# Antibody substitutions at the surface of a DUF6953 family protein

The starting design was an antibody Fv, a pair of heavy-chain and light-chain variable domains, modelled against a DUF6953 family protein from Rhizobium fredii.

Target sequence: MTAKANDVAAWMMDALAADGTLYQDVAASSVADRFGQDFLIINANGNFGLSKAVLAAFNKLSGDNVVWSKSERCWRFRQDYDLPGRQQP

Starting design: VH: EVQLVESGGGLVKPGGSLKLSCAASGFTVSEEIMSWVRQTPEKRLEWVAMINEDDGNTYYPDSVKGRFTISRDNAKNTLYLQMSSLRSEDTAMYYCARAFKLPSLDYWGQGTLVTVSA VL: DIQMTQSPASQSASLGESVTITCLASQTISSFLAWYQQKPGKSPQLLIYAADKLMDGVPSRFSGSGSGTKFSFKISSLQAEDFVSYYCQQYRQVSTTFGGGTKLEIK

This is the structural model for those sequences.
């Protein structure tokens, strides 16, 4: 049975909710193991990331409550000190 | 039917240059991750270049970085490997290959032999 | 770079026997491992990706297992055409590397 990007995004949201933090490398490895390697891409820096479709679905599902920490390479829940937008230092 | 046909190999003196070609059919080169992999006389397999789909970013191991350049000509559906400053350890059969899942490689050409000898 | 240590370098076996080839990664590669078969005079052929997933058309006597740093490739009930060379490949990174290969020879 073929998984869809929405199924992957739902799993990512559950993982984030369970741990409070979802690291990109953990997400990529877990998504590959659970859903297959079709949902991964090679990023400009040569690391594995999640496909555009998966990220779009996850961003829509997680909304404004989830931010991306550039320095920690993880998603986490928004805090009062965070800057506007999804991307944080 | 997917086909990859390499050409351009030959005998070259150390310090020389050579440009390999890989004519692709049955798919569009720019829509796939493409790689060059070589096999040494000792039968070791060594990746030497990759060009990412869409964004066209290129990647090389340290052993060839600065000496080898992967490129593609989308109008001709052809992949290239420009080699310069060739050394005896570059002697190998050079394969072009198409990525399957990430850089695992499902289609390989038949190879073109490069011999670097004084 | 992630170093792949493949063993054994060569293995003798008889028709109908089973053999196991091992690859060890110098750091975790999760399940980003492929296995290739190479017949003499031919280019490598992808048999297994994602450590344990067979490519279409690959006989079921071939199997792969493992995750993290240790991976195994097994051929059950060896056939005459199986006595060729095999390579593993980590593709956890763009800087992909291959094991040193295993030549399987008939006794």
């Amino acid at each position: 049975m073929t998984a869809k990007a929405n199924d992957v995004a739902a799993w990512m949201m559950d993982a984030l909710a369970a741990d409070g933090t979802l690291y990109q490398d953990v997400a990529a490895s877990s998504v590959a193991d659970r859903f297959g390697q079709d949902f991964l891409i090679i990023n400009a820096n040569g690391n594995f990331g999640l496909s555009k479709a998966v990220l779009a679905a996850f961003n829509k599902l997680s909304g404004d409550n989830v931010v991306w920490s550039k320095s920690e390479r993880c998603w986490r829940f928004r805090q009062d000190y965070d800057l506007p937008g999804r991307q944080q230092p | 039917e997917v086909q990859l046909v390499e050409s351009g190999g030959g005998l070259v003196k150390p310090g020389g240059s050579l440009k390999l070609s890989c004519a692709a059919s049955g798919f569009t080169v720019s829509e796939e991750i493409m790689s060059w992999v070589r096999q040494t006389p000792e039968k070791r397999l060594e990746w030497v270049a990759m060009i990412n789909e869409d964004d066209g970013n290129t990647y090389y191991p340290d052993s060839v970085k600065g000496r080898f350049t992967i490129s593609r000509d989308n109008a001709k559906n052809t992949l290239y490997l420009q080699m310069s400053s060739l050394r005896s350890e570059d002697t190998a059969m050079y394969y072009c290959a198409r990525a399957f899942k990430l850089p695992s490689l499902d289609y390989w050409g038949q190879g073109t032999l490069v011999t670097v000898s004084a | 770079d992630i170093q792949m240590t493949q063993s054994p370098a060569s293995q003798s076996a008889s028709l109908g026997e089973s053999v196991t080839i091992t690859c060890l990664a110098s750091q975790t590669i999760s399940s980003f491992l492929a296995w290739y078969q190479q017949k003499p005079g031919k280019s490598p052929q992808l048999l297994i990706y994602a450590a344990d997933k067979l490519m279409d058309g690959v006989p079921s006597r071939f199997s792969g297992s493992g995750s993290g740093t240790k991976f195994s490739f097994k051929i059950s009930s060896l056939q005459a055409e199986d006595f060729v060379s095999y390579y593993c490949q980590q593709y956890r990174q763009v800087s992909t590397t291959f094991g040193g290969g295993t030549k399987l020879e008939i006794k």

Residues are numbered sequentially along each chain, not by an antibody convention. All structures and effects on binding described here came from computation, not from experiment.

The Fv sat across a hydrophobic patch on the target's strands, formed by L40, I41, I42 and F48. Heavy-chain L102 and light-chain F32 covered much of it, while heavy-chain I33, M50 and P103 and light-chain V94 gathered around target I42. Heavy-chain N52 hydrogen-bonded to that residue's backbone. On one side, heavy-chain Y59 reached the target's turn from N43 to G46. On the other, heavy-chain K101 and light-chain Y91 met the target's helical residues Q37 and D38.

## Heavy-chain K101R and L102F

Both substitutions lay in CDR-H3, where K101 had touched target Q37 and formed a salt bridge with D38, and L102 had rested on target L40, I41 and F48.

The variant ranked far worse than the start, and no reliable pose emerged. Charge and hydrophobicity were both conserved, so the larger side chains may have been a poor fit.

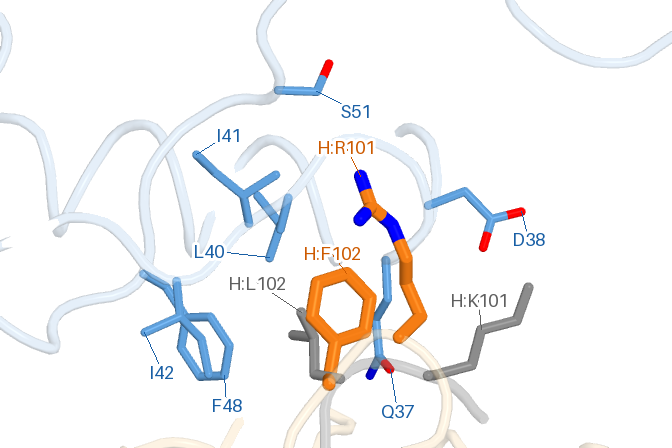
Heavy-chain K101R and L102F near target Q37, D38, L40, I41, I42 and F48, with old side chains in gray, new ones in orange and target residues in blue. Dashes in these pictures mark polar contacts in a single prediction; the description keeps to bonds found in a majority of the models.

## Heavy-chain L102P and light-chain F32D

Heavy-chain L102 and light-chain F32, in CDR-L1, had shared target L40 and F48. F32 had also reached target A32 and Q37.

A large predicted loss followed, with the Fv's placement left uncertain. Proline constrains the backbone and aspartate is costly to bury, so either could have spoiled the cover over the hydrophobic patch.

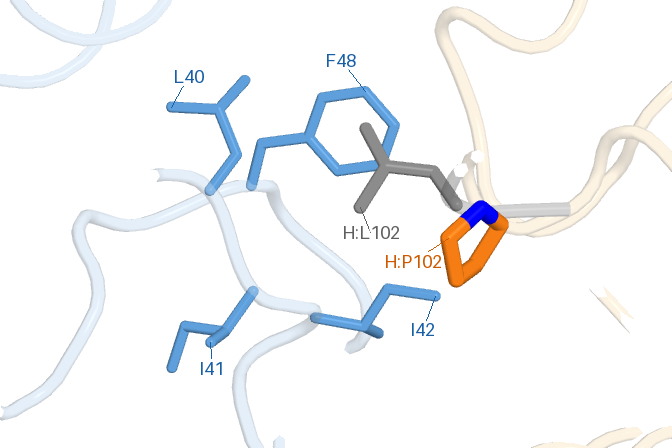
Heavy-chain L102P, laid onto the earlier design's pose, beside target L40, I41, I42 and F48.

## Heavy-chain Y59S and light-chain R92N

In CDR-H2, Y59 had hydrogen-bonded to the backbone of target N43 and A44 and lain against G46. In CDR-L3, R92 had only grazed target S29 and F48.

This variant was a poorer predicted binder and lacked a dependable pose. Serine keeps a hydroxyl but has neither the reach nor the flat surface of tyrosine, which may have left the turn uncovered.

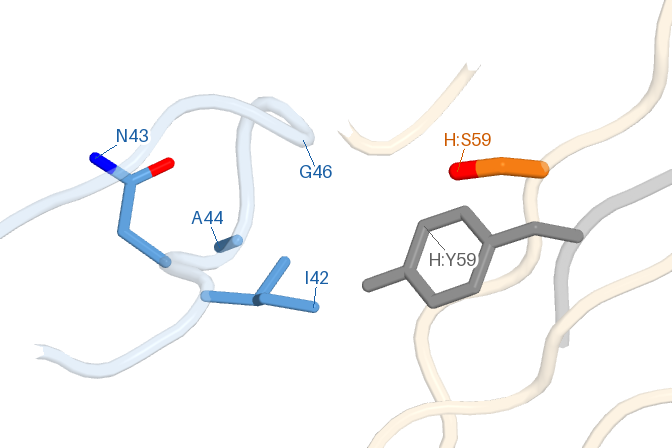
Heavy-chain Y59S with target I42, N43, A44 and G46.

## Light-chain A50Y and Y91V

Both positions faced target Q37. A50, in CDR-L2, had brushed it, whereas Y91, in CDR-L3, had pressed against it and formed a hydrogen bond.

The modelled interaction got much weaker, and the complex could not be placed with confidence. Valine's side chain cannot hydrogen-bond, and a new ring at position 50 may have crowded the site.

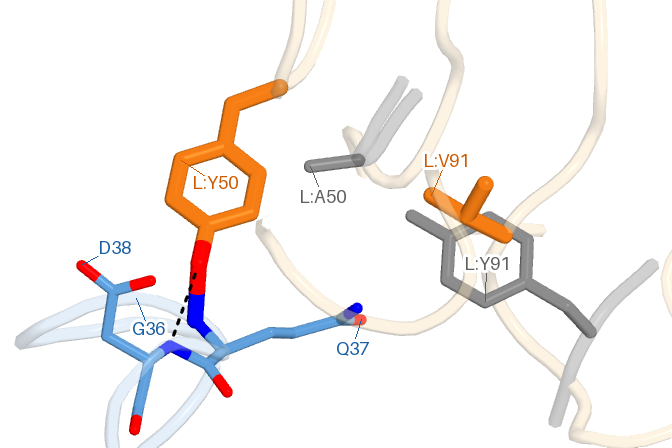
Light-chain A50Y and Y91V around target G36, Q37 and D38.

## Heavy-chain K101G and light-chain S31L

Heavy-chain K101 had supplied the salt bridge to target D38. Light-chain S31, in CDR-L1, had made only glancing contact with target D33 and Q37.

The pair was predicted to be tolerated, ranking about level with the start, which remained the running best. G101 scarcely reached the target, but L31 leaned on target D33. Target Q37 gained hydrogen bonds from heavy-chain S104 and the backbone of heavy-chain F100, while heavy-chain Y59 lost its bonds to the turn. The salt bridge thus seemed dispensable, at least when other contacts could compensate.

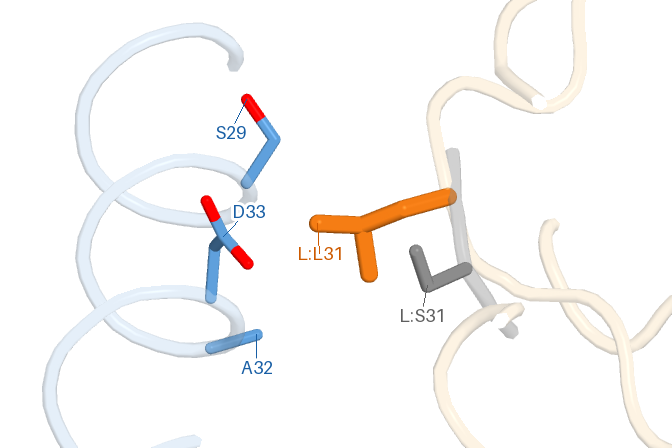
Light-chain S31L next to target S29, A32 and D33.

## Heavy-chain L102W and light-chain V94Q

L102 had occupied the middle of the hydrophobic patch, and V94, in CDR-L3, had touched target I42 and G46.

The result ranked far worse and gave no trustworthy pose. Tryptophan may have been too large for the leucine's place, and glutamine brought a polar group to a nonpolar contact.

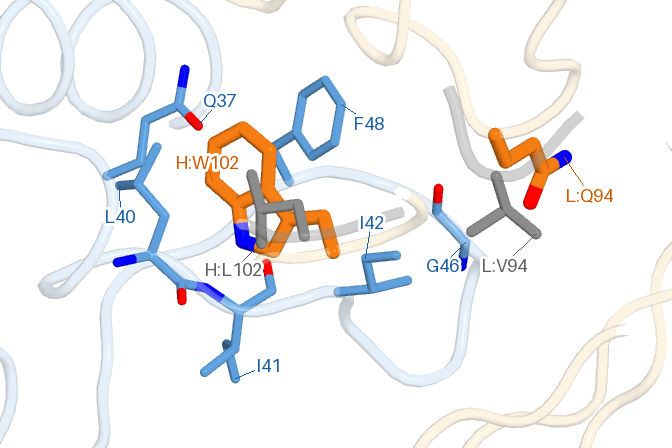
Heavy-chain L102W and light-chain V94Q with target L40, I41, I42, G46 and F48.

## Heavy-chain N57T and light-chain F32L

N57, in CDR-H2, had lain just within reach of target A44. The ring of F32 had spanned target A32, Q37, L40 and F48.

These substitutions were predicted to be very damaging, and the binding arrangement was unresolved. Leucine is still hydrophobic, so if position 32 was responsible, the breadth of the ring probably mattered too.

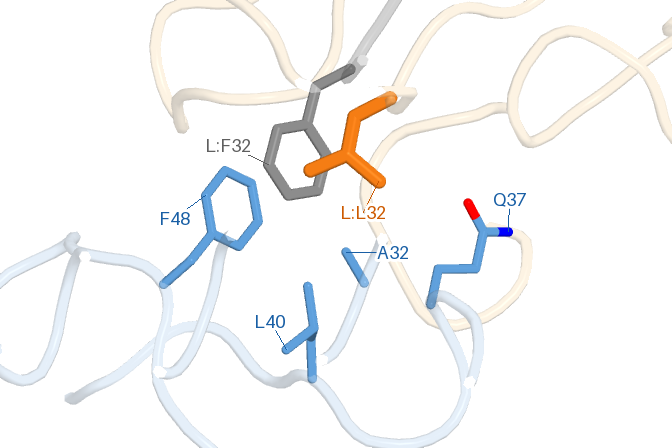
Light-chain F32L facing target A32, Q37, L40 and F48.

## Heavy-chain L102Y and light-chain Y91K

L102 had fitted against target L40, I41 and F48, and Y91 had held target Q37 through packing and a hydrogen bond.

The variant was a much poorer predicted binder, without a settled pose. Every aromatic tried at heavy-chain 102 had now accompanied a large loss, suggesting limited room, though each came with another substitution. Lysine at light-chain 91 could donate a hydrogen bond but offered no ring.

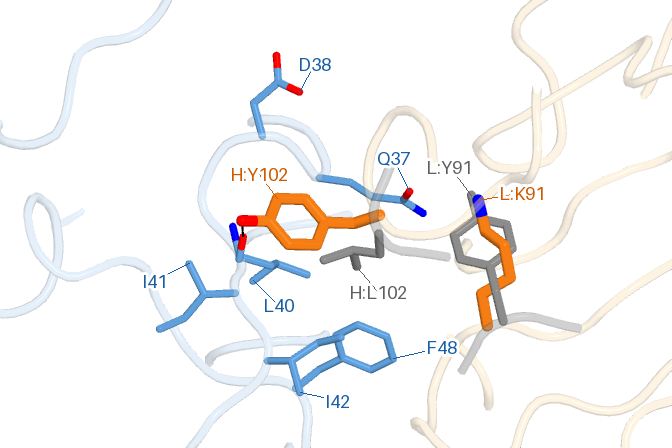
Heavy-chain L102Y and light-chain Y91K near target Q37, D38, L40, I41, I42 and F48.

## Heavy-chain Y59F and K101I

The hydroxyl of Y59 had bonded to the backbone of target N43 and A44. K101 had lain along target Q37 and paired with D38.

This brought a large predicted gain, and the variant became the running best with both substitutions carried forward. F59 packed against target N45 and G46, and I101 against Q37 and D38. Heavy-chain N52 and N57 settled onto target I42 and A44 respectively, and the backbone of light-chain S31 bonded to target Q37. Polar groups must shed water to bind, so the lost hydrogen bonds and salt bridge may have been worth less than close nonpolar packing. Neither substitution could be credited alone.

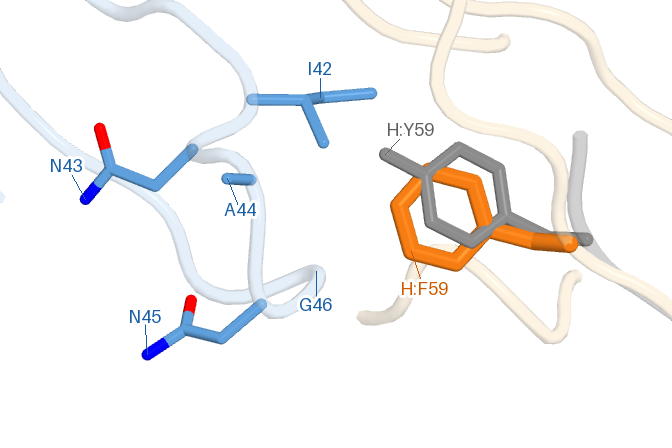
Heavy-chain Y59F at target I42, N43, A44, N45 and G46.

## Heavy-chain N52M and F59N

In CDR-H2 of the running best, N52 had touched target I42 and hydrogen-bonded to its backbone, while F59 had covered target N45 and G46.

The modelled interaction became far weaker, with no convincing pose. Methionine could not replace the asparagine's hydrogen bond, and N59, like S59 earlier, had no ring to lay over the turn.

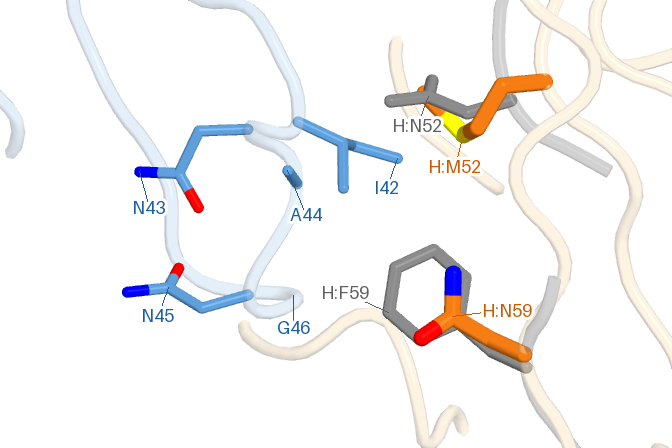
Heavy-chain N52M and F59N alongside target I42, N43, A44, N45 and G46.

## Heavy-chain M50I and light-chain F32R

M50, in CDR-H2, had rested on target I42, and F32 on target Q37, L40 and F48.

The variant ranked far below the running best, and its pose was doubtful. Arginine would put a charge against hydrophobic residues, while branched isoleucine may not have reached where flexible methionine did.

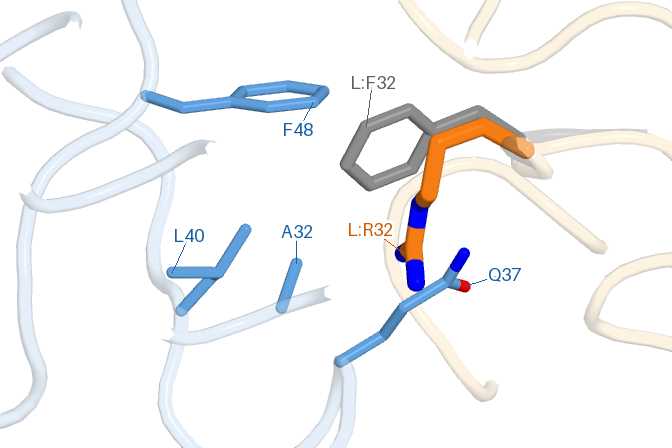
Light-chain F32R, laid onto the earlier design's pose, with target A32, Q37, L40 and F48.

## Heavy-chain S104T and light-chain S31K

S104, in CDR-H3, had made no steady contact with the target. S31 had bonded to target Q37 through its backbone.

The pair was predicted to be advantageous, and both substitutions passed into the new running best. T104 still had no lasting target contact, K31 kept the same backbone bond, and heavy-chain N52 lost its packing against target I42. The contacts did not explain the gain.

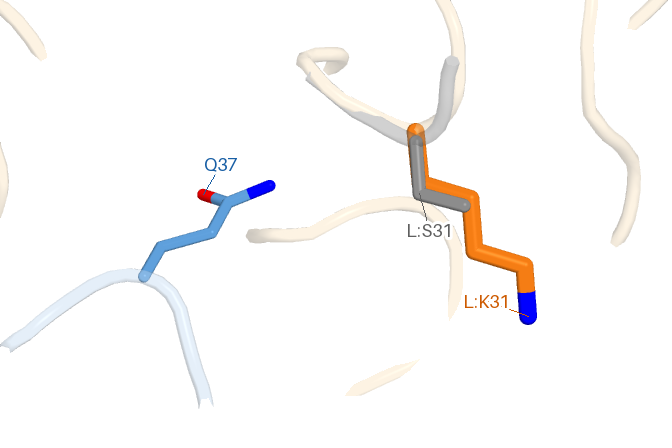
Light-chain S31K beside target Q37.

## Light-chain Y91N and R92L

Of these CDR-L3 neighbours, Y91 had packed and hydrogen-bonded against target Q37, while R92 had skimmed target F48.

The predicted loss was large, and no clear pose was found. Asparagine is polar but much shorter than tyrosine. As with valine and lysine at position 91, losing the ring was a plausible cause, though R92L may have contributed.

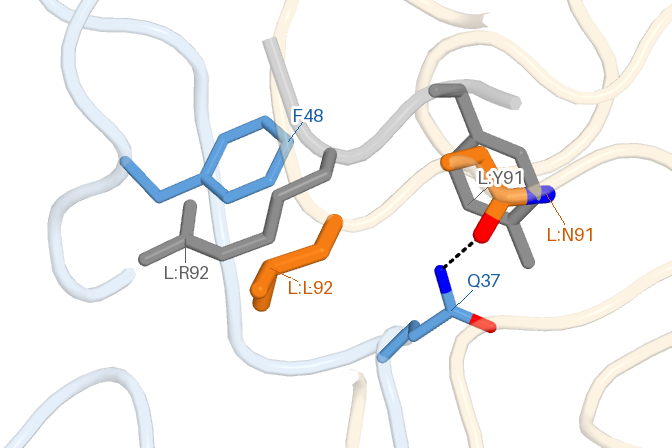
Light-chain Y91N and R92L near target Q37 and F48.

## Heavy-chain F59Y and I101K

These substitutions restored the starting residues. In the running best, F59 had lain against target I42 and G46, and I101 against target Q37 and D38.

The variant ranked far worse. Y59 kept the ring's contacts and bonded to the backbone of target N43, and K101 recovered the salt bridge to target D38. However, the packing at position 101 disappeared, as did that of heavy-chain N57 on target A44. The restored polar bonds apparently did not repay their costs.

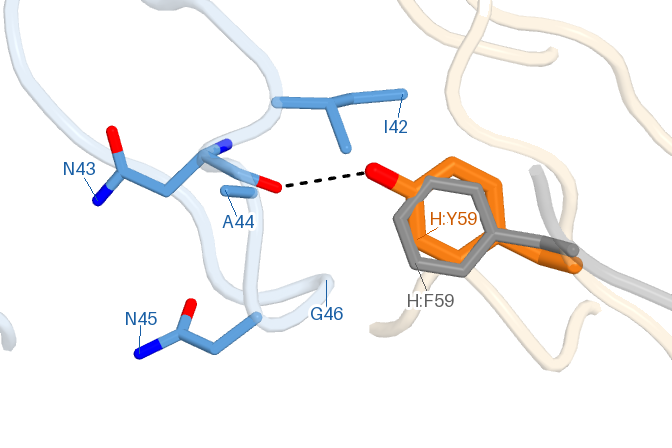
Heavy-chain F59Y with target I42, N43, A44, N45 and G46.

## Heavy-chain F59Y and light-chain K31N

F59 had covered target I42 and G46, and the backbone of K31 had bonded to target Q37.

The modelled interaction was much weaker. Y59 again bonded to the backbone of target N43, N31 hydrogen-bonded to target Q37, and light-chain V94 gained contact with target G46. These contacts offered no obvious cause, but with heavy-chain I101 retained, suspicion fell on the added hydroxyl or the lost light-chain lysine.

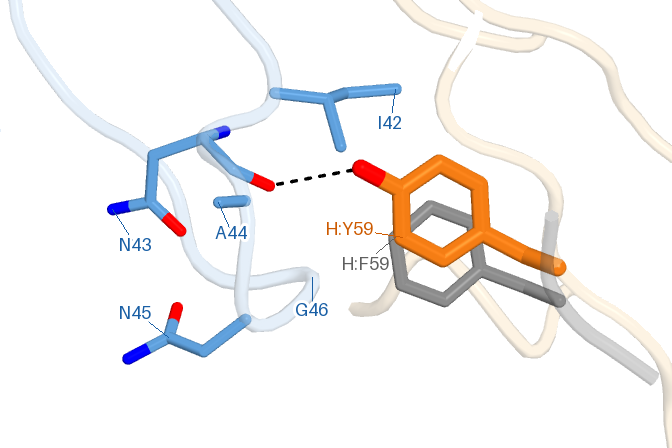
Heavy-chain F59Y against the target stretch from I42 to G46.

## Heavy-chain F59Y and light-chain K31S

The phenylalanine on target I42 and G46 again became tyrosine, and the lysine whose backbone held target Q37 reverted to serine.

This variant was a poorer predicted binder than the running best. S31 kept the backbone bond, Y59 bonded to target N43 and touched A44, and light-chain V94 formed a backbone hydrogen bond with target G46. Meanwhile, heavy-chain I33 lost target I42 and heavy-chain N57 lost target A44. Every return to tyrosine had ranked worse, suggesting that its hydroxyl was a net cost, although it was never tested alone.

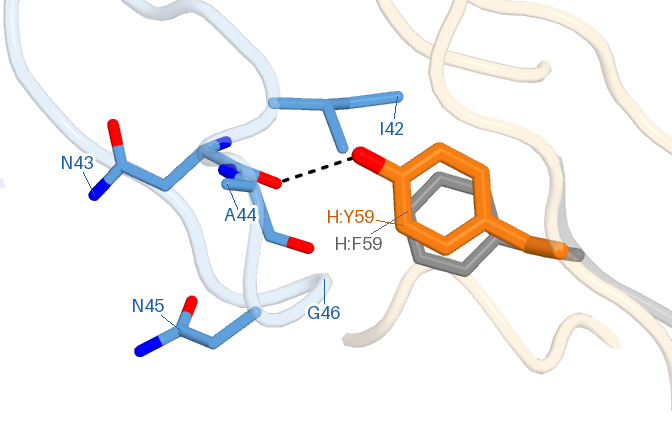
Heavy-chain F59Y near target I42, N43, A44, N45 and G46.

## Heavy-chain E32Y and P103L

E32, in CDR-H1, had no persistent target contact. P103, in CDR-H3, had by now only a light touch on target I42.

The variant ranked better and became the running best, keeping both substitutions. L103 packed against target I42, as did heavy-chain L102, while heavy-chain I33 and light-chain V94 withdrew from it. Heavy-chain F59 reached target N45, and light-chain R92 settled on target F48. Leucine's longer reach probably helped cover the patch. Y32 made no steady contact, but an indirect contribution remained possible.

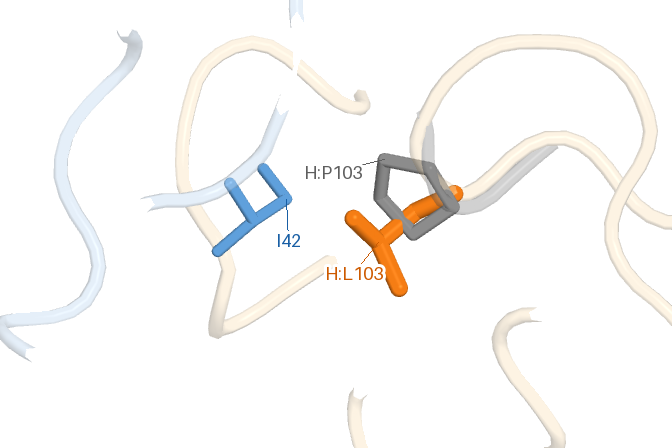
Heavy-chain P103L beside target I42.

## Heavy-chain N57M and light-chain F32N

N57 had rested against target A44, and F32 against target Q37, L40 and F48.

The substitutions were predicted to be strongly damaging and were not kept. M57 preserved the contact with target A44, but N32 lost target L40 and only brushed Q37 and F48. Light-chain R92 also left target F48, although heavy-chain I33 regained target I42. The missing ring was the likelier cause, consistent with the losses that accompanied aspartate, leucine and arginine at light-chain 32.

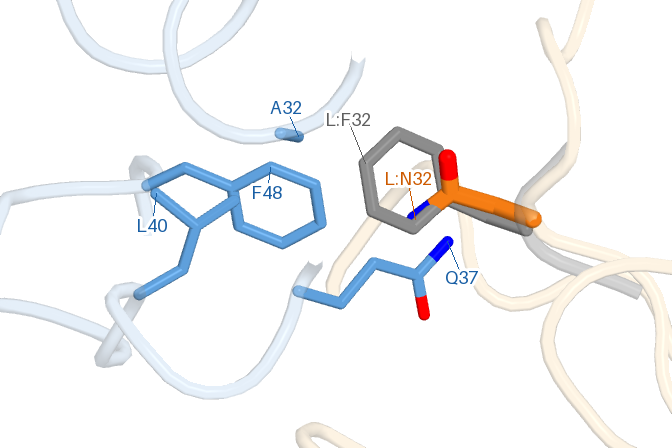
Light-chain F32N with target A32, Q37, L40 and F48.

## The best design and what the target favors

The best design overall carried heavy-chain E32Y, Y59F, K101I, P103L and S104T, together with light-chain S31K. It ranked far better than the start, and its interface was confidently predicted, including a salt bridge from heavy-chain D54 to target K52.

Final design: VH: EVQLVESGGGLVKPGGSLKLSCAASGFTVSEYIMSWVRQTPEKRLEWVAMINEDDGNTFYPDSVKGRFTISRDNAKNTLYLQMSSLRSEDTAMYYCARAFILLTLDYWGQGTLVTVSA VL: DIQMTQSPASQSASLGESVTITCLASQTISKFLAWYQQKPGKSPQLLIYAADKLMDGVPSRFSGSGSGTKFSFKISSLQAEDFVSYYCQQYRQVSTTFGGGTKLEIK

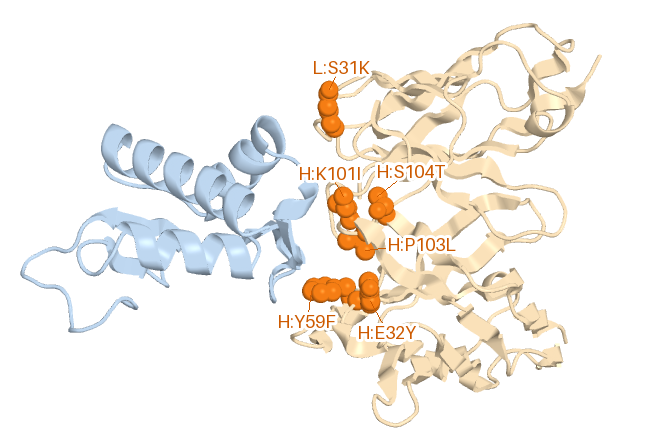
The whole final complex, with the target in pale blue, the binder in pale orange and side chains that differ from the start as orange spheres.

Because substitutions came in pairs, preferences at single positions remain inferences. Over the target's L40, I41, I42 and F48, the predictions favored closely fitted hydrophobic side chains: leucine at heavy-chain 102 and 103, methionine at heavy-chain 50 and phenylalanine at light-chain 32. At the target's turn they favored phenylalanine at heavy-chain 59, and beside target Q37 and D38 they favored isoleucine over lysine at heavy-chain 101.

The hydrogen bonds that persisted ran from heavy-chain N52 to the backbone of target I42, and from light-chain Y91 and the backbone of light-chain K31 to target Q37. The predictions argued against aromatics or proline at heavy-chain 102, against removing the rings at heavy-chain 59 and light-chain 32 and 91, and against giving up close packing merely to add a hydrogen bond or salt bridge.